# Side-chain replacements in a minibinder against phosphohistidine phosphatase

How can a small protein cover a surface that mixes oily side chains, exposed backbone and charged arginines? This site on phosphohistidine phosphatase from Nitrosomonas offers all three, and any polar group that a binder cuts off from water needs a new partner.

Target sequence: MDLILWRHAEARDGFPDASRELTEKGLKQSQKIARWLKPRLPTNTRIVVSPAKRTQQTVQALTFEFETLDQVGTGAMPHAVLTAINWPYDDNTTIVVGHQPTLGKIASFLLYGDDAGLSVRKGSIWWFGCRHRNGQENIVLRAVLTPEVI

Starting minibinder: SEDKEIAEEIIEQIRKALAKAKKAGEKEIYFSIDYQNEYSAKVKRIVIDFIQKVVDEDKYGIIFLDEEEEN

The predicted pose of the binder on its target:
Amino acid sequence: MDLILWRHAEARDGFPDASRELTEKGLKQSQKIARWLKPRLPTNTRIVVSPAKRTQQTVQALTFEFETLDQVGTGAMPHAVLTAINWPYDDNTTIVVGHQPTLGKIASFLLYGDDAGLSVRKGSIWWFGCRHRNGQENIVLRAVLTPEVI
Amino acid sequence: SEDKEIAEEIIEQIRKALAKAKKAGEKEIYFSIDYQNEYSAKVKRIVIDFIQKVVDEDKYGIIFLDEEEEN
């Protein structure tokens, strides 16, 4: 199973928090990452998105066909997200479009087995996979990039 | 320690790939290494901290090639 963690792009300040929209820069950030993802995503890619407006707008640069799950919303617990997407048992690629600190804590868990977290910048992705080698399953890091690099 | 020595070897390979990309004016580096196989959490932390620096501060994307999937 592959997992792509995608943090929402730059968003305006505002109230209520759930209604905060992407800036013009945030829309361009989302388009850059979406353009990079499109030729690289398998046809069986599942897309799971936080109900927050800024995450909805981020993923819409890639596709309008996605699942909205409250379980990946703001304040989501890392293990609750992994359970909601059936990690690592599905035979697919899953994109989670969500929020810090949750995404950074998932990444820290996959890499180190702890909950310390790590930095995931706005609009950026962390792509994890599984590799079966010598009778063992290992979590591998496949890519890390920010919209600024593309 | 052995972990630090292993991590520095991986980082040096990433530095070489980065220098090549910089000379060519490219923003993505493609890196072929079997770094996830049996490496300790300590080795991974040192390497990932360096990767985050490259991505965030030097503004490069890093794509890891699986040698078994290059063909």

All structures and outcomes described here come from computation, and none has been measured in an experiment.

In the starting design, the binder's second helix lies against target Leu111, Tyr112 and Trp126, while its second strand makes backbone hydrogen bonds with target Arg142 and Val144. Throughout, Trp36, Arg40 and residues numbered above 100 belong to the target, and all others to the binder. Each mutant is built from and compared with the template, the best design so far.

## Q36M, Y60I and F64D

What follows from two loop replacements and an aspartate in the second strand?

Result: The modelled interface deteriorates, and the starting design remains the template. Asp64 keeps the backbone bond to target Arg142 but loses phenylalanine's packing against Leu141, while Met36 gives up glutamine's hydrogen bond to the Leu141 backbone. Either loss could matter, despite a new contact from Ile33 to that leucine. Position 60 only grazes Val149, before and after.

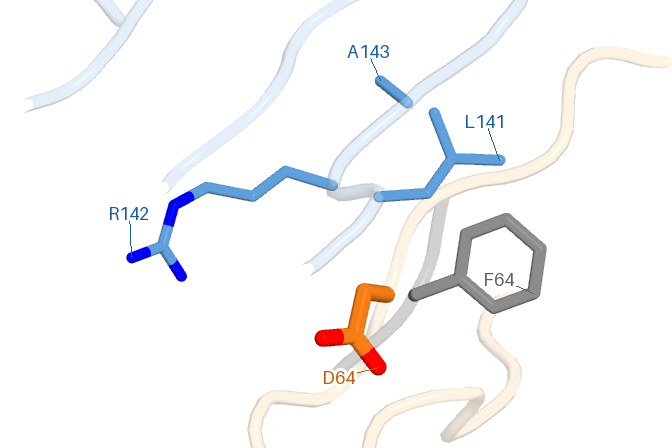
F64D, with the old side chain gray, the new one orange, and target Leu141, Arg142 and Ala143 blue. Each close-up shows one of several predicted models, with close polar atoms joined by dashes; the text goes by what most predictions agree on, which may be fewer bonds.

## D56M and K59E

How does methionine in the second helix fare alongside a charge reversal in the next loop?

Result: The ranking is essentially unchanged, so the template stays. Met56 rests against target Arg121, as aspartate does, and also reaches Ser119. Position 59 remains at the fringe of Glu148 and Val149. New polar contacts from Asn37 and Glu38 bring no net advantage.

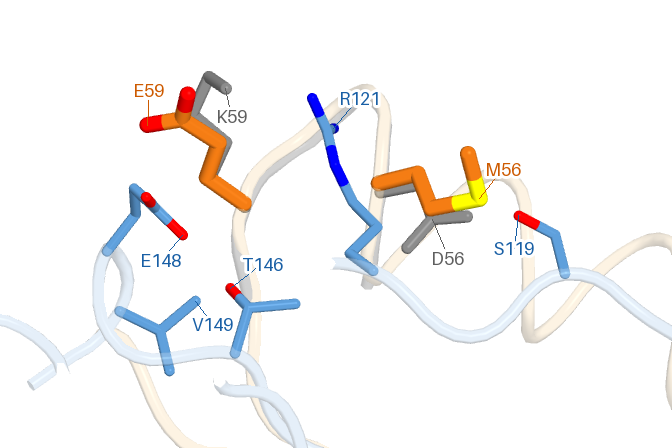
D56M and K59E beside target Ser119, Arg121, Glu148 and Val149.

## I62V and F64L

What happens when two hydrophobic side chains in the second strand shrink?

Result: This mutant ranks better and becomes the template. Both backbone bonds, to target Val144 and Arg142, survive, and Leu64 covers Leu141 and Arg142 as phenylalanine does. Elsewhere, Asn37 gains a hydrogen bond to Asn138. The smaller side chains may fit more comfortably, but their unchanged partners do not reveal which replacement helps.

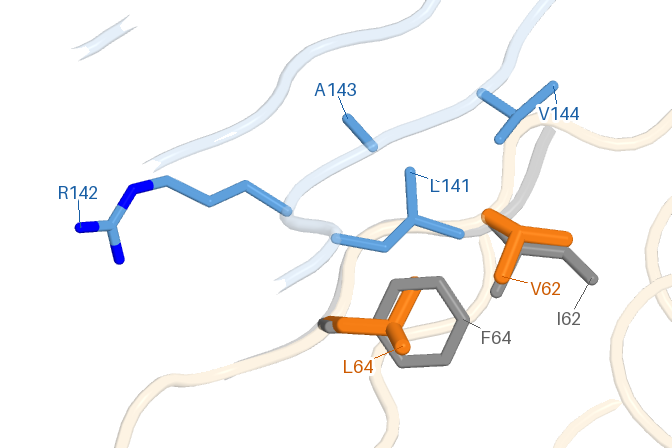
F64L and I62V along target Leu141 to Val144.

## Y35F, K44E and V55T

How does the design respond to removing a loop hydroxyl and placing an acid and a hydroxyl in the second helix?

Result: The predicted loss is large, and the template is kept. In the template, Tyr35 leans on target Arg133, Lys44 meets Tyr112 and bonds to the Leu111 backbone, and Val55 covers Val144, Leu145 and Thr146. The mutant cannot be placed reliably, so its contacts are unknown. Glutamate cannot donate lysine's hydrogen bond, and threonine may suit an oily patch poorly, but both explanations are conjecture.

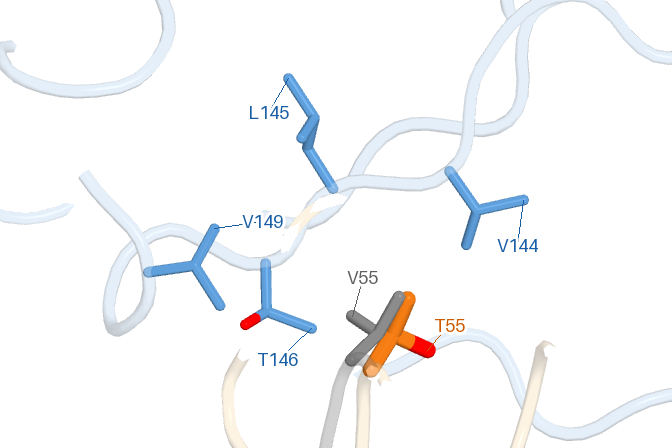
V55T with target Val144, Leu145, Thr146 and Val149.

## S32A, R45K and D56Y

What comes of alanine in the first strand, with lysine and tyrosine in the second helix?

Result: The modelled interface improves, and all three replacements carry forward. Where Asp56 engages only target Arg121, through packing and a salt bridge, Tyr56 lies against Ser119, Arg121 and Thr146. It hydrogen-bonds to Trp126 and the Ser119 backbone, and its own backbone bonds to Arg121. Gln52 and Val55 give up their contacts with Ser119 and Thr146, respectively.

A ring tipped with a hydroxyl can serve both the nonpolar and polar parts of this patch. That is the likeliest source of the gain, since Ala32 has no stable contact and Lys45 keeps arginine's partners, although the tyrosine is not tested alone.

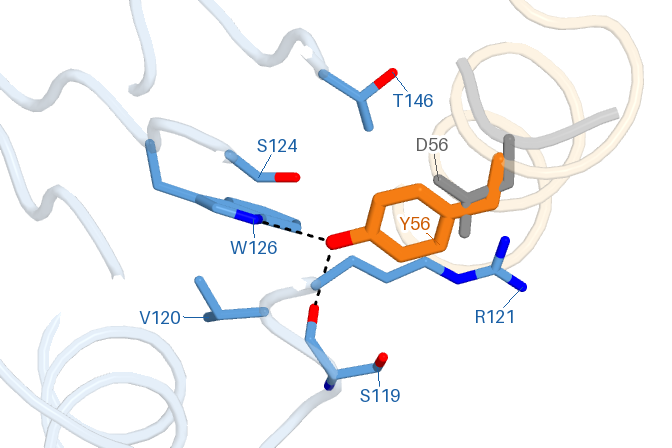
D56Y among target Ser119, Arg121, Trp126 and Thr146.

## A41W, K59D and E69Y

What is the effect of tryptophan in the second helix, plus aspartate and tyrosine in the loops?

Result: The mutant comes out behind in the prediction and is set aside. Trp41 finds no lasting partner, and Tyr69 remains peripheral. Asp59 loses the salt bridge that Lys59 makes with target Glu148 in this template. The Lys44 bond to Leu111 and the Lys45 bridge to Asp114 also vanish, perhaps because the bulky tryptophan disturbs the seating of the helix.

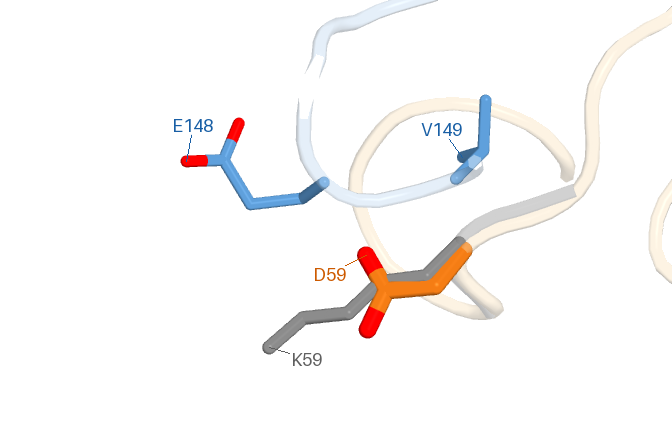
K59D near target Glu148 and Val149.

## E28A, A41V and L64Y

How do replacements in both strands combine with valine in the second helix?

Result: Predicted affinity is lower, and the template stands. Val41 gains packing against target Tyr112, but Ala28 cannot make glutamate's hydrogen bond to Trp36. Tyr64 holds on to Arg142 while losing Leu141, and Val55 slips off Leu145. Both tyrosine and aspartate at 64 lose the Leu141 contact, which suggests a preference for a wholly nonpolar side chain.

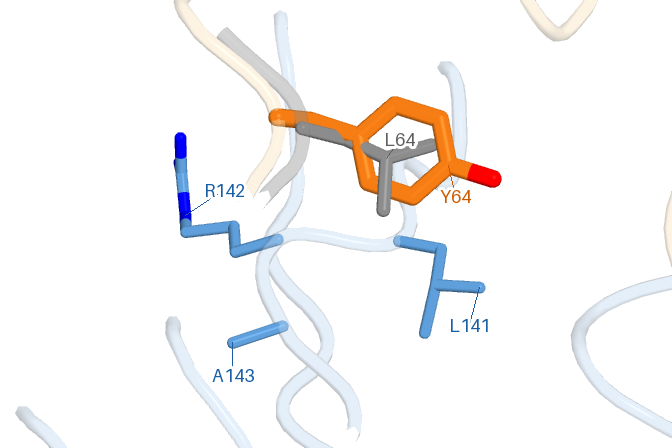
L64Y beside target Leu141, Arg142 and Ala143.

## Y56H, I63V and E69K

What do histidine in the second helix, valine in the second strand and lysine in the tail do together?

Result: The modelled interface deteriorates sharply, so none is kept. His56 touches only target Arg121 and lacks tyrosine's hydrogen bonds, probably because the shorter ring cannot span the patch. Val63, one carbon smaller than isoleucine, scarcely reaches Trp36, and Lys69 has no regular partner. New salt bridges from Asp34 and Asp66 do not compensate.

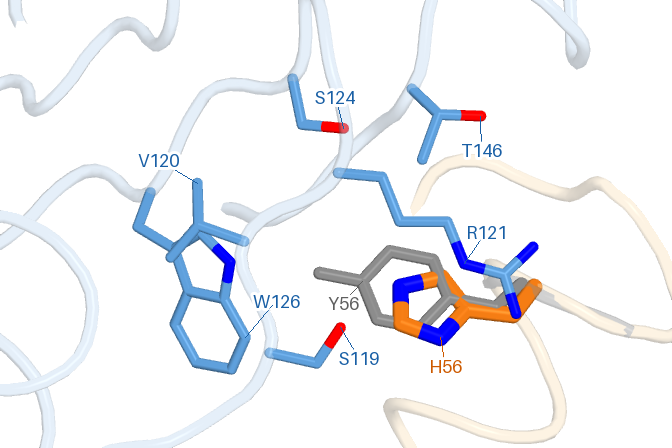
Y56H with target Ser119, Arg121, Trp126 and Thr146.

## K59G and E68D

What happens when one loop side chain is removed and another shortened?

Result: The prediction is about level, and the template is retained. Asp68 preserves glutamate's packing and salt bridge with target Arg133. Gly59 forfeits the bridge to Glu148, suggesting that this charge pair contributes little, as is common when water competes for both partners.

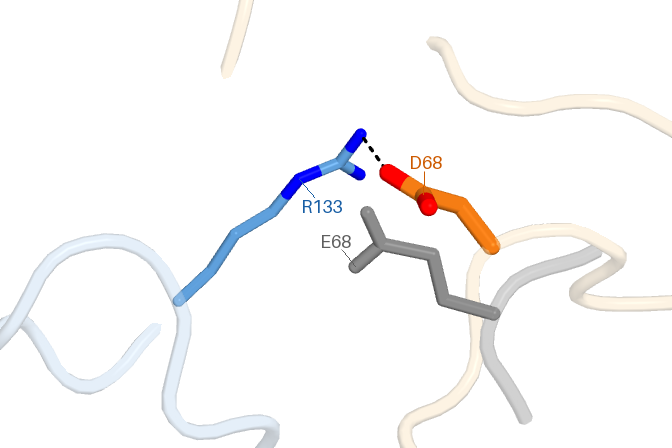
E68D next to target Arg133.

## Y35I, K45R and K59G

How does restoring arginine in the second helix work with isoleucine and glycine in the loops?

Result: This combination ranks worse and is dropped. Arg45 keeps lysine's contacts with target Tyr112 and Asp114, and Gly59 again loses Glu148. Ile35 lacks the hydrogen bond and packing that tyrosine offers Arg133, although Gln36 and Glu38 now engage that arginine. Because the previous mutant tolerates Gly59, position 35 is a reasonable suspect, but Arg45 is not cleared.

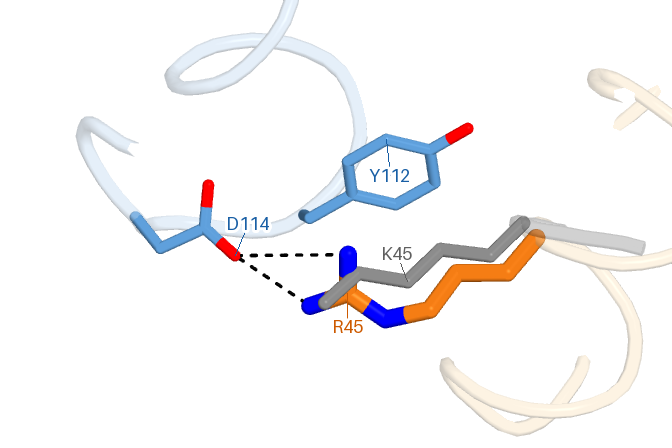
K45R beside target Tyr112 and Asp114.

## Y35V, G61W and E69L

What does tryptophan in the second strand do alongside two aliphatic loop residues?

Result: The mutant falls far behind in the prediction, leaving the template in place. Unlike glycine, Trp61 presses against target Trp36, Leu145, Val149 and Ile150. However, Glu28 loses its bond to Trp36, Val35 loses tyrosine's hold on Arg133, and Leu69 finds no stable contact. The large ring may crowd the existing arrangement, and added hydrophobic contact is evidently no guarantee of a gain.

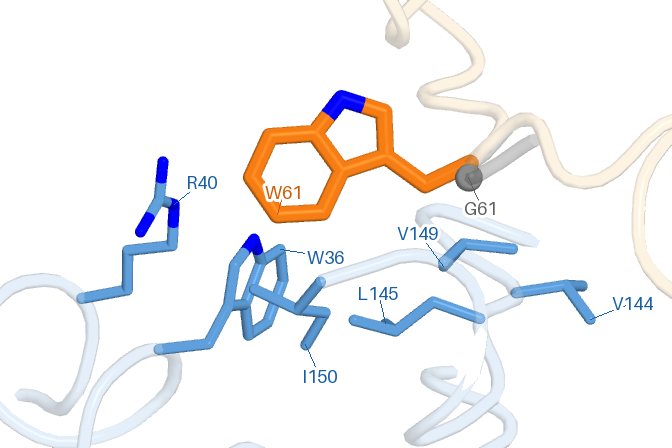
G61W among target Trp36, Leu145, Val149 and Ile150.

## Y56K, E57N and I63V

How do lysine and asparagine in the second helix fare with valine in the second strand?

Result: Predicted affinity is much lower, and the template is unchanged. Lys56 replaces tyrosine's network with a positive charge close to target Arg121, where repulsion is expected. Val63 again retreats from Trp36, while position 57 stays out of contact. Lys44, Val55 and Leu64 also lose contacts. Both mutants that remove Tyr56 carry I63V, so the two effects cannot be separated.

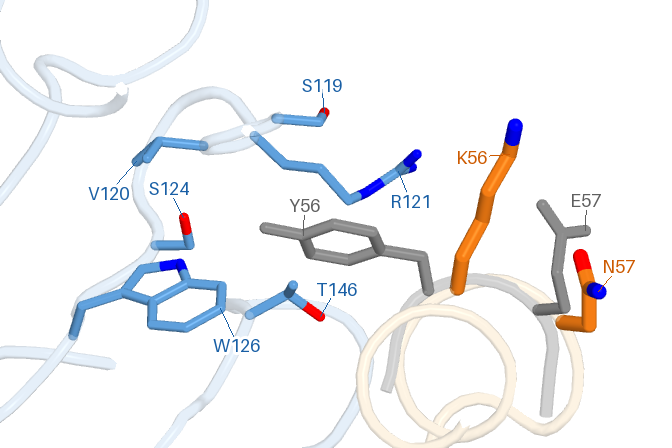
Y56K and E57N with target Ser119, Arg121 and Trp126.

## I48V, K59G and E68S

What follows from smaller residues in the second helix, the next loop and the tail?

Result: There is a predicted gain, and this mutant becomes the template. Val48 stays against target Leu111 and Trp126 but leaves Tyr112. Ser68 trades glutamate's packing and salt bridge with Arg133 for a hydrogen bond from its own backbone. The bridges from position 59 to Glu148 and from Asp66 to Arg131 disappear. These changes, mostly losses, do not readily explain the gain, though valine may let the helix settle more easily.

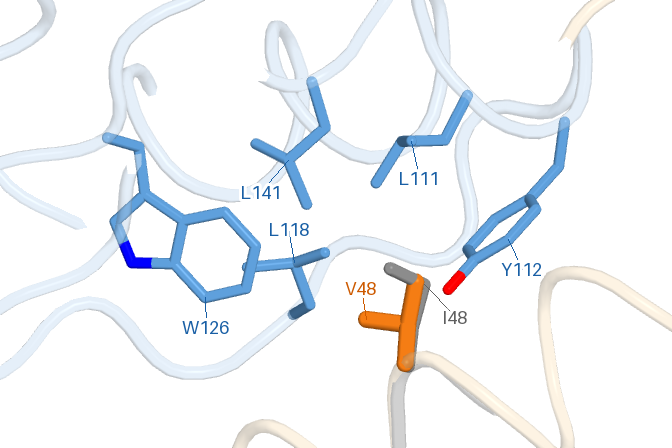
I48V amid target Leu111, Tyr112, Leu118, Trp126 and Leu141.

## Y35L, Q36S and I63L

What happens when neighbouring loop residues change and a strand isoleucine becomes its isomer?

Result: The design ranks worse and is not adopted. Leu63 maintains packing against target Trp36, but Ser36 loses glutamine's contact with Val140 and its bond to the Leu141 backbone. Leu35 merely brushes that strand, while Tyr35 has no steady partner in this template. The tail also loses contacts with Arg131 and Arg133 as Asp34 bridges to both. A looser grip by the loop on the target strand may be responsible.

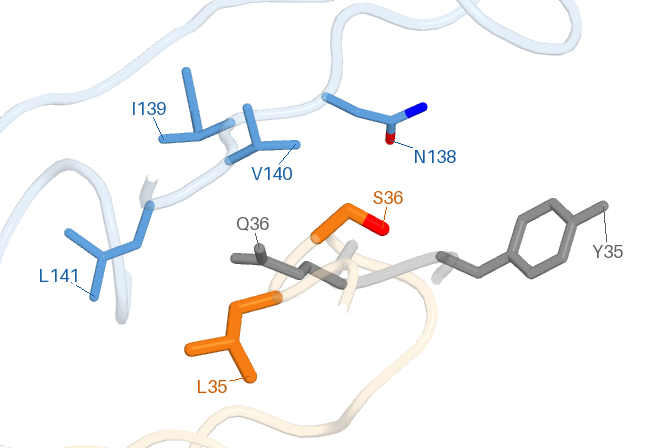
Q36S and Y35L along target Asn138 to Leu141.

## K22E and Y35L

How does the same loop leucine behave with a charge reversal in the first helix?

Result: The outcome is a predicted loss, so the template holds. Position 22 has no persistent target contact with either charge, and Leu35 only skims Ile139 and Leu141. Gln36 loses its bond to Leu141 and Ser68 its bond to Arg133, despite new salt bridges to Arg131. Tyr35 may help shape the loop, although an indirect effect of Glu22 remains possible.

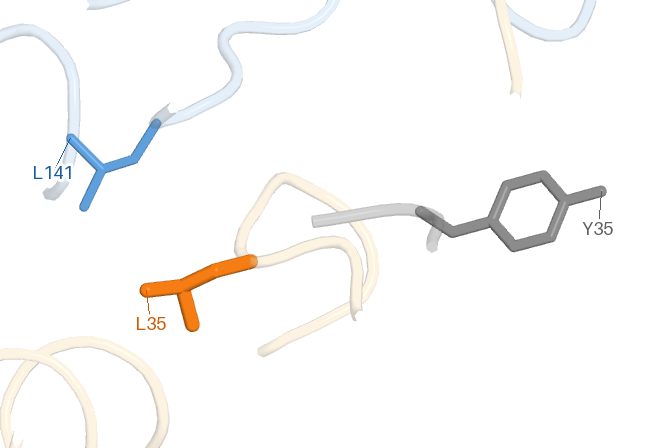
Y35L near target Leu141, with the old binder laid onto the new pose.

## N37I and I51V

What is the effect of isoleucine in the loop and valine in the second helix?

Result: This mutant ranks far worse and is discarded. Ile37 still touches target Asn138 but cannot form asparagine's hydrogen bond, and Ser68 loses its bond to Arg133. Position 51 hardly meets Val144 in either form. An unsatisfied target amide or altered packing within the binder could contribute, but the contacts do not fully account for so large a drop.

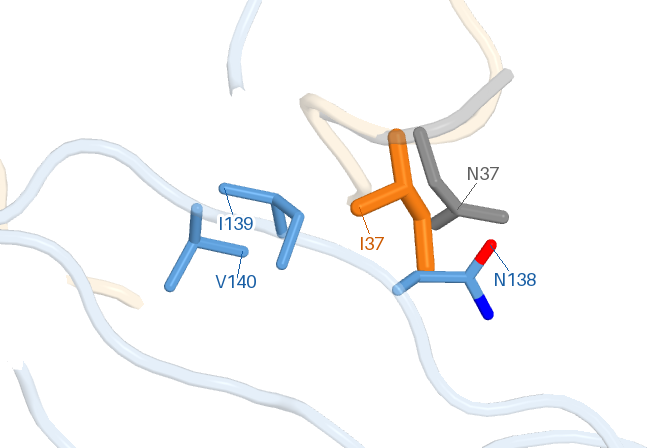
N37I beside target Asn138, Ile139 and Val140.

## E9R and Q36S

What does serine in the loop do when paired with arginine in the first helix?

Result: Predicted affinity is about the same, and the template stays. Position 9 remains off the interface. Ser36 moves to target Arg133, while Tyr35 takes over glutamine's packing against Val140 and its bond to the Leu141 backbone. This handover may explain the tolerance, even as Asn37 loses Asn138 and Ser68 loses its bond to Arg133.

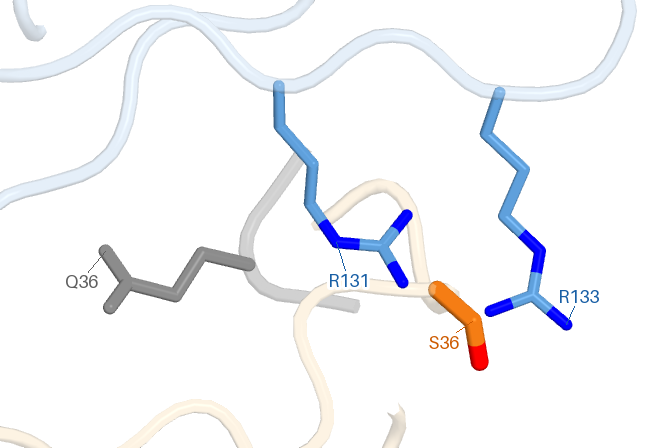
Q36S with target Arg131 and Arg133, the old binder superimposed on the new pose.

## Q36S, D49S and I63L

How do serines in the loop and second helix combine with leucine in the second strand?

Result: The mutant roughly ties with the template and does not displace it. Leu63 keeps target Trp36, position 49 makes no steady contact, and Ser36 only grazes Arg131. Asn37 loses Asn138, Gln52 regains Ser119, and Tyr35 again takes over at Val140 and Leu141. Since Q36S and I63L rank worse when joined by Y35L, tyrosine probably supplies a reserve hydrogen bond that leucine cannot.

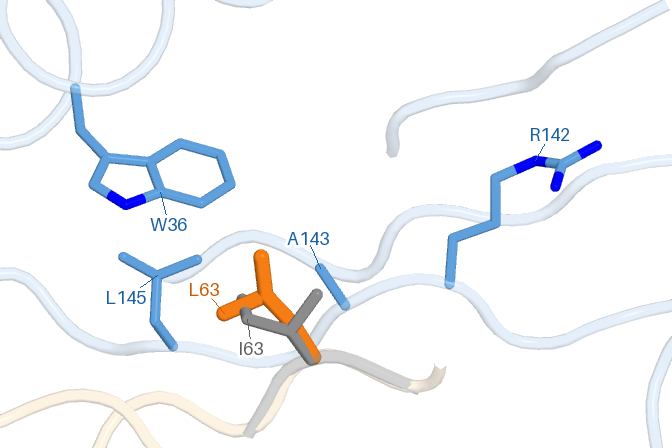
I63L with target Trp36, Arg142, Ala143 and Leu145.

## The design with S32A, R45K, I48V, D56Y, K59G, I62V, F64L and E68S

The best design overall carries these eight replacements. It ranks far better than the start, and its interface is predicted with confidence.

Final sequence: SEDKEIAEEIIEQIRKALAKAKKAGEKEIYFAIDYQNEYSAKVKKIVVDFIQKVVYEDGYGVILLDESEEN

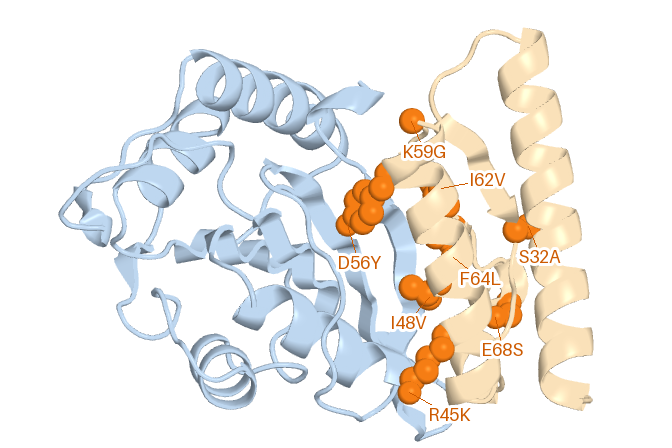
The whole final complex, with the target pale blue, the binder pale orange and side chains that differ from the start as orange spheres.

## What this target wants from a binder

The predictions favor a strand that pairs with target Val144 and Arg142 through the backbone of binder positions 62 and 64. Nonpolar side chains suit it: valine at 62, leucine at 64 against Leu141, and isoleucine or leucine at 63 to reach Trp36, which also hydrogen-bonds to Glu28.

On the second helix, they favor tyrosine at 56, combining packing and hydrogen bonds around target Ser119, Arg121 and Trp126. Compact hydrophobic residues at 48 and 55 cover the oily patches, while Lys44 and Lys45 lie against Tyr112 and reach the Leu111 backbone and Asp114. In the preceding loop, positions 35 to 37 do best with hydrogen-bonding side chains, including glutamine at 36 or tyrosine at 35 to meet the Leu141 backbone. Salt bridges from 59 and 68 appear dispensable.

Because the replacements come in groups, the warnings are inferences. The predictions disfavor lysine or histidine at 56 together with valine at 63, aspartate or tyrosine at 64, tryptophan at 41 or 61, aliphatic residues at 35 or 37, and the combination of Phe35, Glu44 and Thr55.